User: A phenylalanine on a helix of bacterial shikimate kinase nestles among the hydrophobic side chains of a 75-residue minibinder.

The kinase is the target: MKRDKISVVGFMGSGKTTIGLLLANFLNYFFYDLDEYIEKKEGKSIKDIFADYGEEHFRNLESFYLKELIEKHNKIVISTGGGIIKREINRKLLKEKTFVVFLDGSFEVFMNRLEGTEEKDKRPLMSLGKDELYNLWISRKPLYEEVATLKINVDSKTPYQIVREILDFYGKM

The binder starts as: QKKSKFDIIKYILYLLDRNLIDEALAFLRSHDPEFYDRFRSFFSKHPSFGFHGDDDDDDDDDRDEFERLRRRLRR

Backbone model:
Amino acid sequence: MKRDKISVVGFMGSGKTTIGLLLANFLNYFFYDLDEYIEKKEGKSIKDIFADYGEEHFRNLESFYLKELIEKHNKIVISTGGGIIKREINRKLLKEKTFVVFLDGSFEVFMNRLEGTEEKDKRPLMSLGKDELYNLWISRKPLYEEVATLKINVDSKTPYQIVREILDFYGKM
Amino acid sequence: QKKSKFDIIKYILYLLDRNLIDEALAFLRSHDPEFYDRFRSFFSKHPSFGFHGDDDDDDDDDRDEFERLRRRLRR
Repeated sequence: MKRDKISVVGFMGSGKTTIGLLLANFLNYFFYDLDEYIEKKEGKSIKDIFADYGEEHFRNLESFYLKELIEKHNKIVISTGGGIIKREINRKLLKEKTFVVFLDGSFEVFMNRLEGTEEKDKRPLMSLGKDELYNLWISRKPLYEEVATLKINVDSKTPYQIVREILDFYGKM
Repeated sequence: QKKSKFDIIKYILYLLDRNLIDEALAFLRSHDPEFYDRFRSFFSKHPSFGFHGDDDDDDDDDRDEFERLRRRLRR
């Protein structure tokens, strides 16, 4: 049975928003970036939410708004934050209610994609050293795999190639 | 043979990946004008579309294809 709610998960640097926007445009689905959705609804940046209220509060908001999007809409693509899979309730919701695309790749490719941009300096988790980011990537990878309907390796692929692979699988269901 | 919606989409993606932008636009316009309009609108709204997690500074083929497409859609 084809699910008409698609979620895109993966570590920072994996291309979740890019791939999600392309998928939504080609499918004529609505697109939501969950982090942007949270910021819009709360009237604060994620950085400020962390600073003012802490990570646990942000994770409460993240779970709440993920559930809201999934329950209130059809024919949507949701790009998620890298930490969406930390909570079991989110993993269950993603796995049971959406077609989950996991954008997998090597840690080095992800770090290179982020290197040298001003976005690197503005992201809360980029204050971590590379060793800490590697440990984070390692700890999260099995959780992305747990929820994935489809795992796509993004190394050495263009966004068009990745979207074509996703749609080939998705269209055959 | 009449192509399914997904066959049309995959062919468009194949053409775009090969930088055959005019061919992709012409094919889409003739087979699905509504999608053609949406596709043009999408790329007009994302002129410096940075693929999150992509290396946009290296003049990657994907970024160049989006910019070329946008220029053509403005004509």

What holds them together?

Expert: All structures and effects on binding here are computed predictions, not measurements. That residue is target Phe26, surrounded by binder Ile9, Ile12 and Leu13 from helix 1, and Phe35 and Phe39 from helix 3.

User: How does the binder mutation H52G alter recognition of the target?

Expert: Predicted recognition is essentially unchanged. Neither histidine nor glycine at this loop position holds a lasting contact, so the starting design remains the running best.

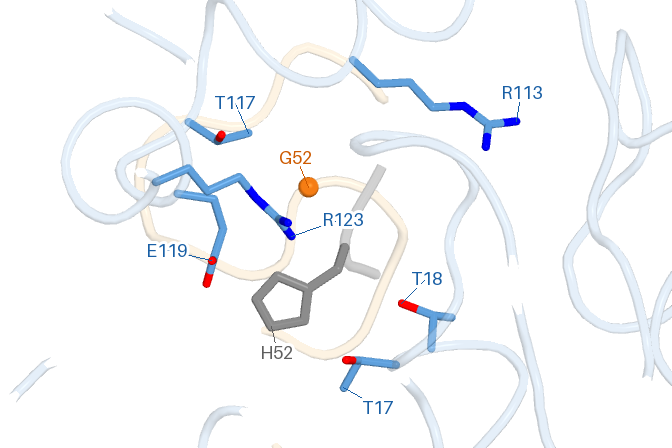
H52G near target Thr18 and Arg113, with the old side chain gray, the new residue orange and target residues blue. Here and below, any dashes link polar atoms that lie close in one sampled model; only those that persist from model to model count as bonds in the text.

User: Do D59V and L73M bring about stronger binding?

Expert: No, expected binding roughly matches the running best. The binder shifts, but neither loop position 59 nor position 73 in helix 5 engages the target steadily, before or after.

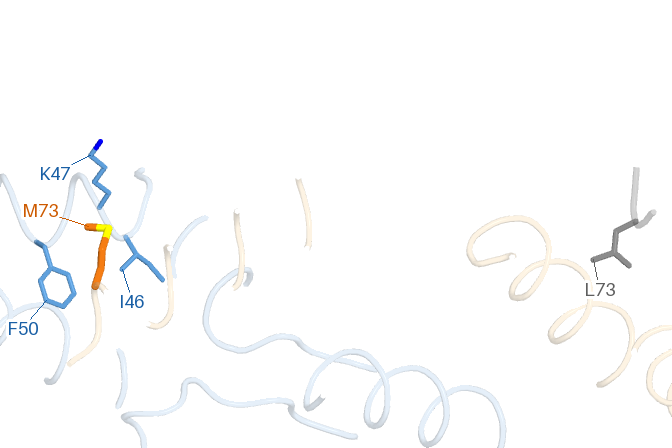
L73M near target Ile46, Lys47 and Phe50, with the old binder overlaid on the new pose.

User: How would you characterise the impact of F6L and L13G on the bound state?

Expert: The modelled bound state is greatly destabilised, with no reliable placement. In helix 1, Phe6 had rested against target Leu27, Leu167 and Tyr170, and Leu13 against target Phe26, Tyr160 and Val163. Glycine removes a side chain and tends to loosen helices, though either mutation could be responsible.

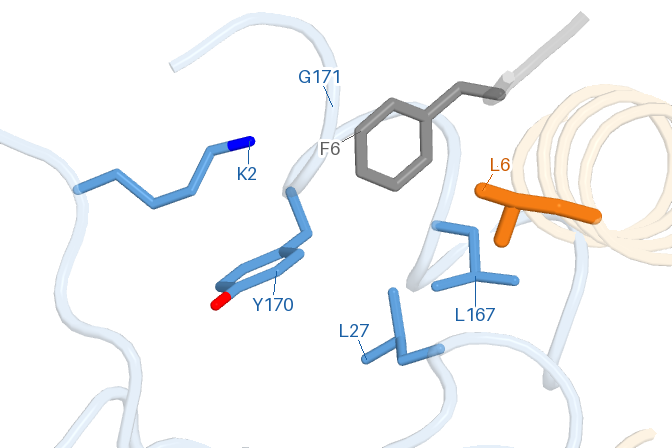
F6L overlaid on the earlier pose, near target Leu27, Leu167 and Tyr170.

User: What does F51A do to recognition?

Expert: Recognition is predicted to stay about level. The pose moves, but neither residue at this helix 4 position keeps hold of the target, suggesting the ring is dispensable.

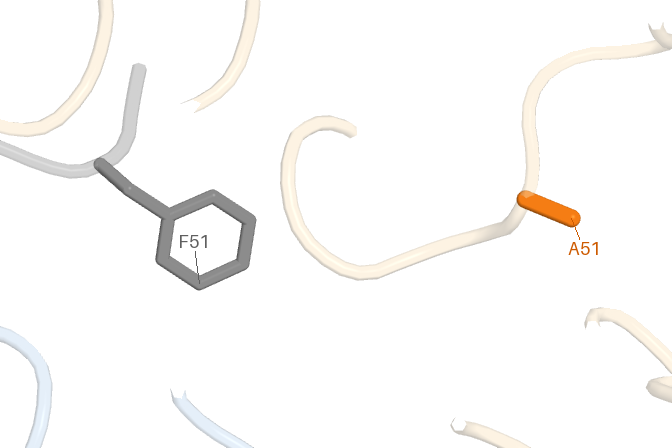
F51A with the old binder overlaid on the new pose and no target residue close enough to draw.

User: Does a candidate with F6Y and F43Y bind more strongly?

Expert: No, computed binding is similar. In a shifted pose, binder Tyr6 retains only target Gly171, while position 43 in helix 3 loses its faint contact with target Leu22 and Tyr160. The original packing at position 6 therefore seems negotiable.

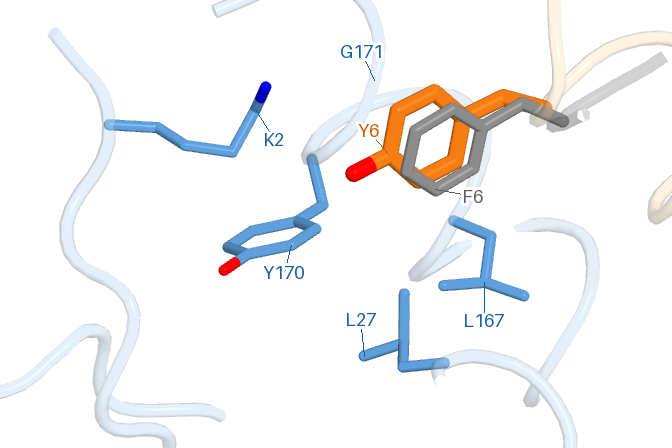
F6Y beside target Leu167, Tyr170 and Gly171.

User: How do I9R and E65D affect the bound state?

Expert: It is destabilised in the prediction, and the binder's placement becomes uncertain. Binder Ile9 had lain against target Phe26, whereas Glu65 in helix 5 had no regular partner. A charge entering the hydrophobic cluster is the likelier cause.

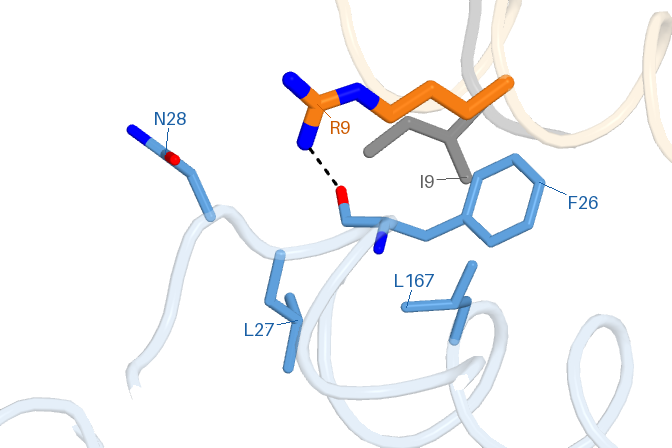
I9R beside target Phe26, Leu27 and Leu167.

User: How do K10H and F49I alter recognition?

Expert: Predicted recognition improves, making this candidate the running best. In helix 1, His10 replaces lysine's salt bridge to target Asp168 with a hydrogen bond. In helix 4, Ile49 keeps target Thr18, trades Leu21 for Leu22, and adds a backbone hydrogen bond to target Tyr160.

The binder also resettles: its Phe6 loses packing, while its Phe66 and Arg68 reach target Met12 and Phe50, respectively. Neither mutation can be credited alone.

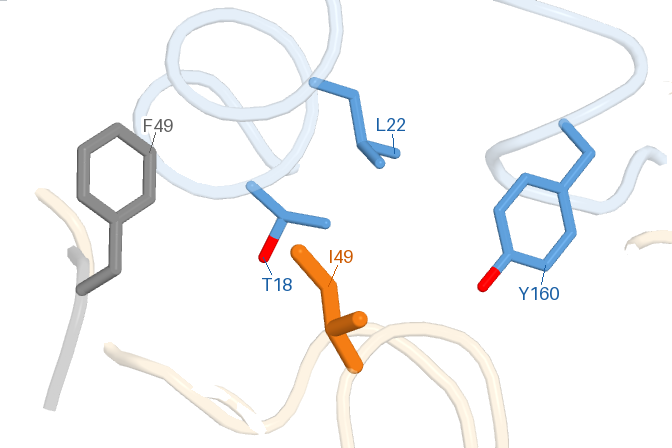
F49I near target Thr18, Leu22 and Tyr160, with the old binder overlaid on the new pose.

User: Do F39Y and D57E strengthen binding beyond the running best?

Expert: No, predicted binding weakens sharply, leaving no trustworthy arrangement. Binder Phe39 had pressed against target Phe26, while loop residue Asp57 had no stable contact. The added hydroxyl may be hard to accommodate in that nonpolar cluster.

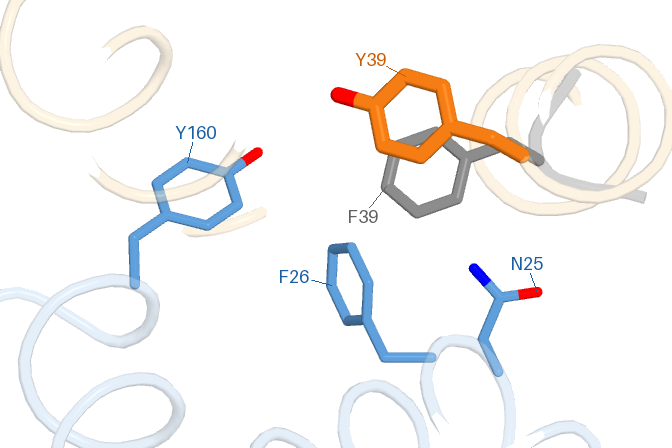
F39Y beside target Asn25, Phe26 and Tyr160.

User: What is the impact of R68A on the bound state?

Expert: Its computed stability is about the same, so Arg68 stays. Alanine gives up this helix 5 contact with target Phe50, but binder Asp61 reaches target Gly81 and Gly82, perhaps compensating.

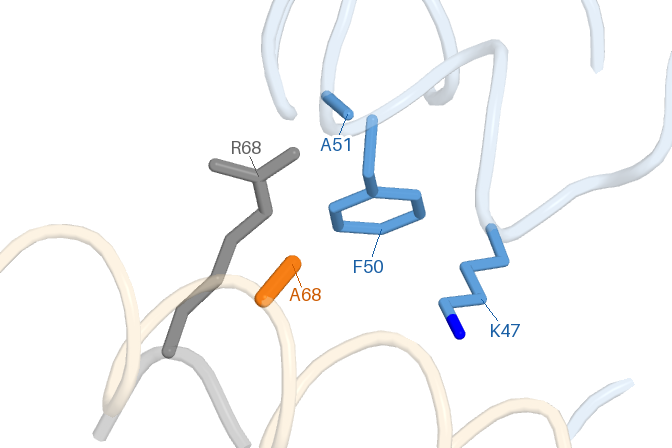
R68A near target Lys47, Phe50 and Ala51.

User: How does recognition respond to R38Y and F42L?

Expert: Modelled recognition becomes far worse, and the binder cannot be placed with confidence. In helix 3, Arg38 had hydrogen-bonded to the backbone of target Asn25, and Phe42 had covered target Leu21, Leu22 and Asn25. This candidate alone cannot separate the two effects.

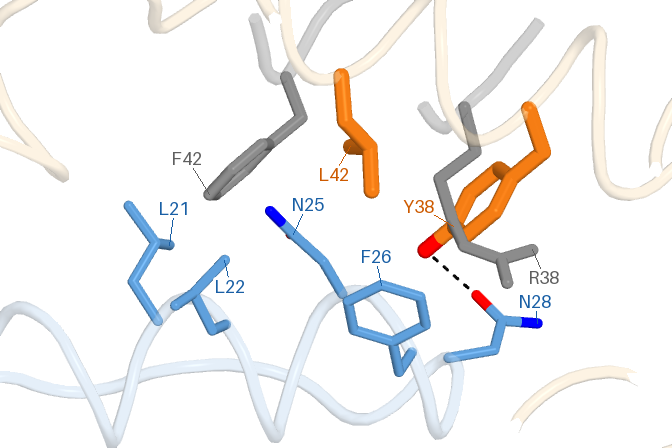
R38Y and F42L beside target Leu21, Leu22, Asn25 and Asn28.

User: Do D17V and R38P give stronger binding?

Expert: No, binding is expected to be much weaker, with no dependable pose. Valine cannot reproduce the hydrogen bonds from Asp17 in helix 1 to target Thr158 and Gln161. Proline removes arginine's bond to target Asn25 and may distort helix 3. Either could explain the loss.

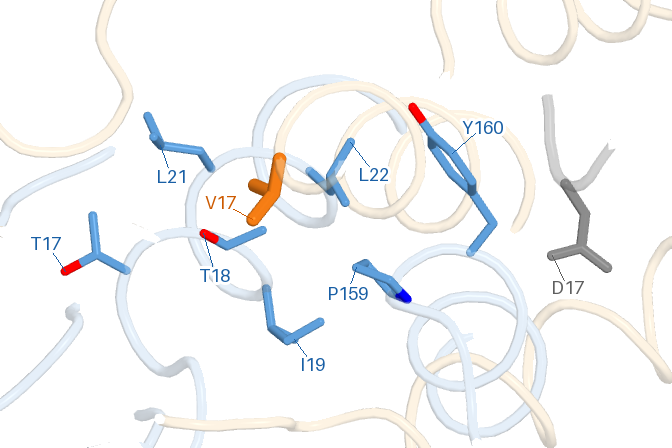
D17V overlaid on the earlier pose, with target Thr18, Pro159 and Tyr160.

User: How would you characterise the bound state with I9M and D64S?

Expert: It is predicted to be stabilised, and both mutations carry forward. Binder Met9 keeps isoleucine's hydrophobic contact with target Phe26. In helix 5, Ser64 meets target Phe50, whereas aspartate had bonded to the backbone of target Lys47. Binder Asp60 and Asp61 also gain contacts, so shedding a charge may help this acidic stretch settle, though methionine may contribute too.

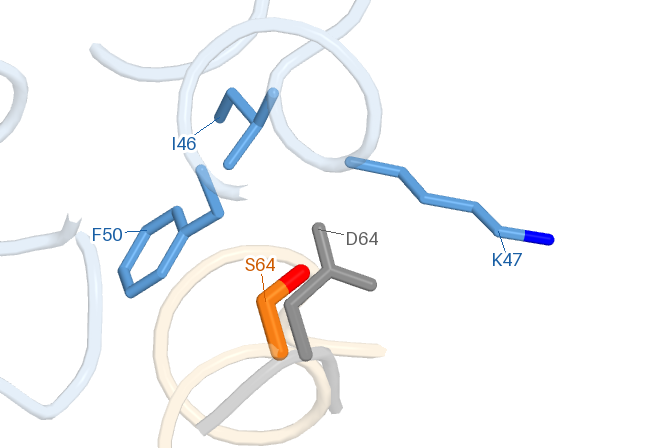
D64S beside target Ile46, Lys47 and Phe50.

User: How does F42L alone alter recognition?

Expert: Computed recognition improves, giving a new running best. Leucine keeps the contacts with target Leu21, Leu22 and Asn25, and binder Arg38 gains a further hydrogen bond to that asparagine. The smaller side chain may let helix 3 sit more snugly. This implicates R38Y in the earlier paired loss, although the background has changed.

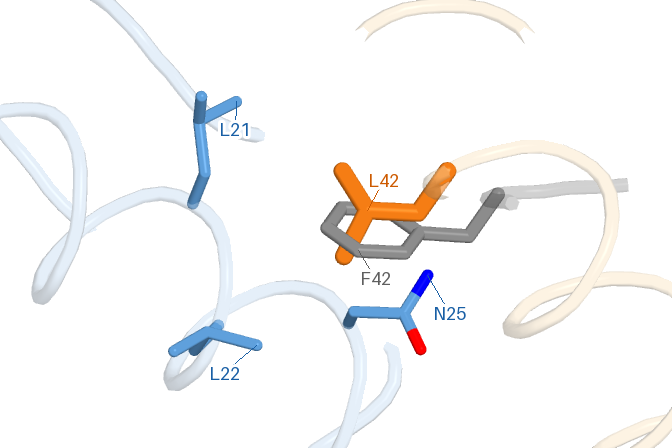
F42L beside target Leu21, Leu22 and Asn25.

User: Do Y14D and F39L bring about stronger binding?

Expert: Yes, stronger binding is predicted, and both are kept. In helix 1, Asp14 grazes target Arg164, where tyrosine had no steady partner. Binder Leu39 only brushes target Asn25 and Phe26, giving up phenylalanine's firmer packing, while binder Asp17 gains contact with target Tyr160. Charge attraction or reduced crowding might help, but these faint contacts do not settle why.

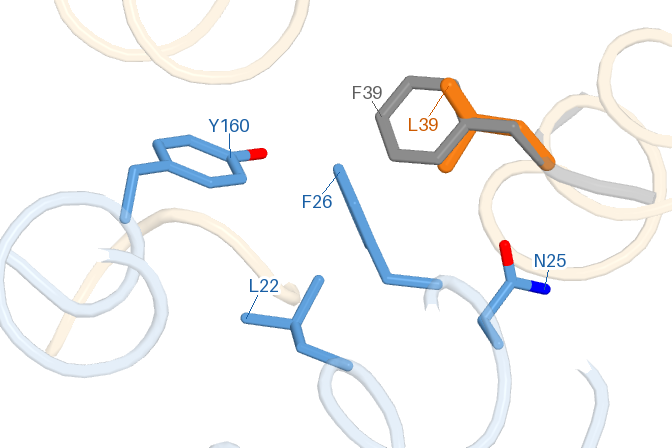
F39L near target Asn25, Phe26 and Tyr160.

User: What does G50A do to the bound state?

Expert: The modelled bound state is stabilised, and this candidate becomes the running best. Glycine had only skimmed target Pro159 and Tyr160. Now the backbones of binder Ala50 and Ile49 hydrogen-bond to that tyrosine, and binder His52 leans against it. Alanine favors helices, so it plausibly steadies helix 4 in a suitable shape.

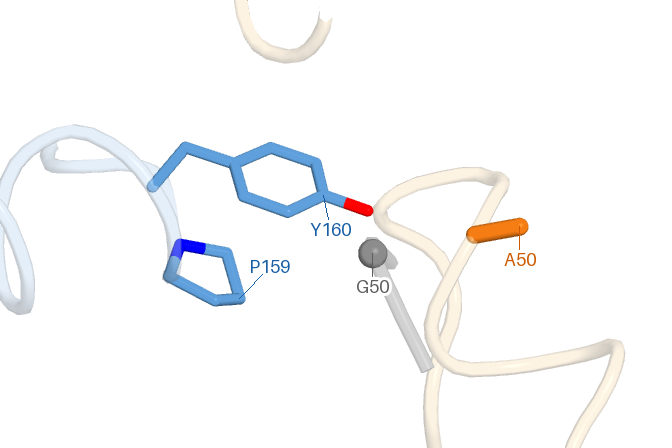
G50A beside target Pro159 and Tyr160.

User: How does D54F change recognition?

Expert: Predicted recognition is effectively unchanged, so the mutation is not kept. The loop aspartate had no lasting partner, whereas phenylalanine lies against target Gly15, Thr18, Arg113, Pro159 and Ile162. The contacts do not explain why this extra packing brings no gain.

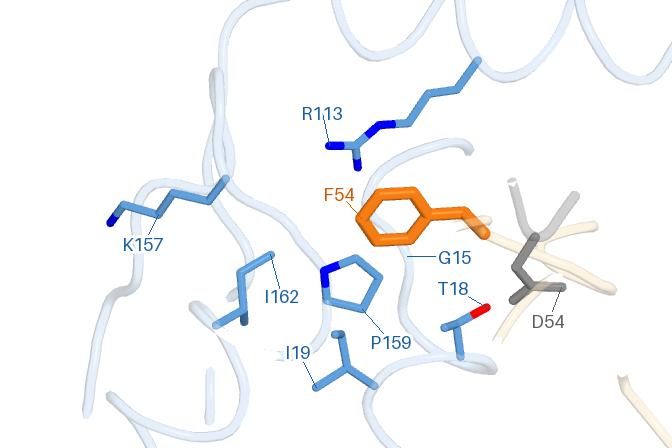
D54F among target Gly15, Thr18, Arg113, Pro159 and Ile162.

User: Which design is best overall?

Expert: The one carrying I9M, K10H, Y14D, F39L, F42L, F49I, G50A and D64S, which is predicted to bind far better than the start.

Its sequence is: QKKSKFDIMHYILDLLDRNLIDEALAFLRSHDPEFYDRLRSLFSKHPSIAFHGDDDDDDDDDRSEFERLRRRLRR

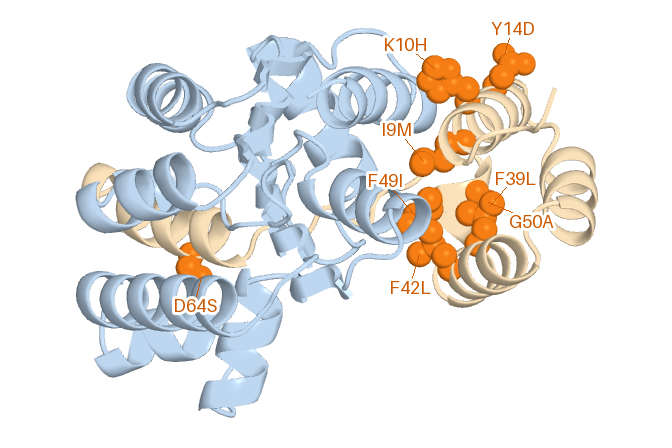
The whole final complex, with the target pale blue, the binder pale orange and side chains differing from the start as orange spheres.

User: What does this target want from a binder?

Expert: The predictions favor hydrophobic side chains at binder positions 9, 12, 13 and 35 around target Phe26, with binder Leu13 and Leu16 against target Tyr160. They favor leucine at binder position 42 and alanine at 50, each supported by a single mutation. Aliphatic residues at 39 and 49 have support only from paired mutations.

Around that core, the favored binder offers hydrogen bonds: His10 to target Arg164 and Asp168, Asp17 to target Thr158 and Gln161, and Arg38 to target Asn25. Its acidic residues at 59, 61, 62 and 65 form salt bridges with target lysines and arginines, though their individual worth is untested.

The predictions lean against arginine at binder position 9, glycine at 13, valine at 17, tyrosine at 39, and tyrosine or proline at 38, although each comes with a second mutation. Extra loop packing alone brings no expected benefit.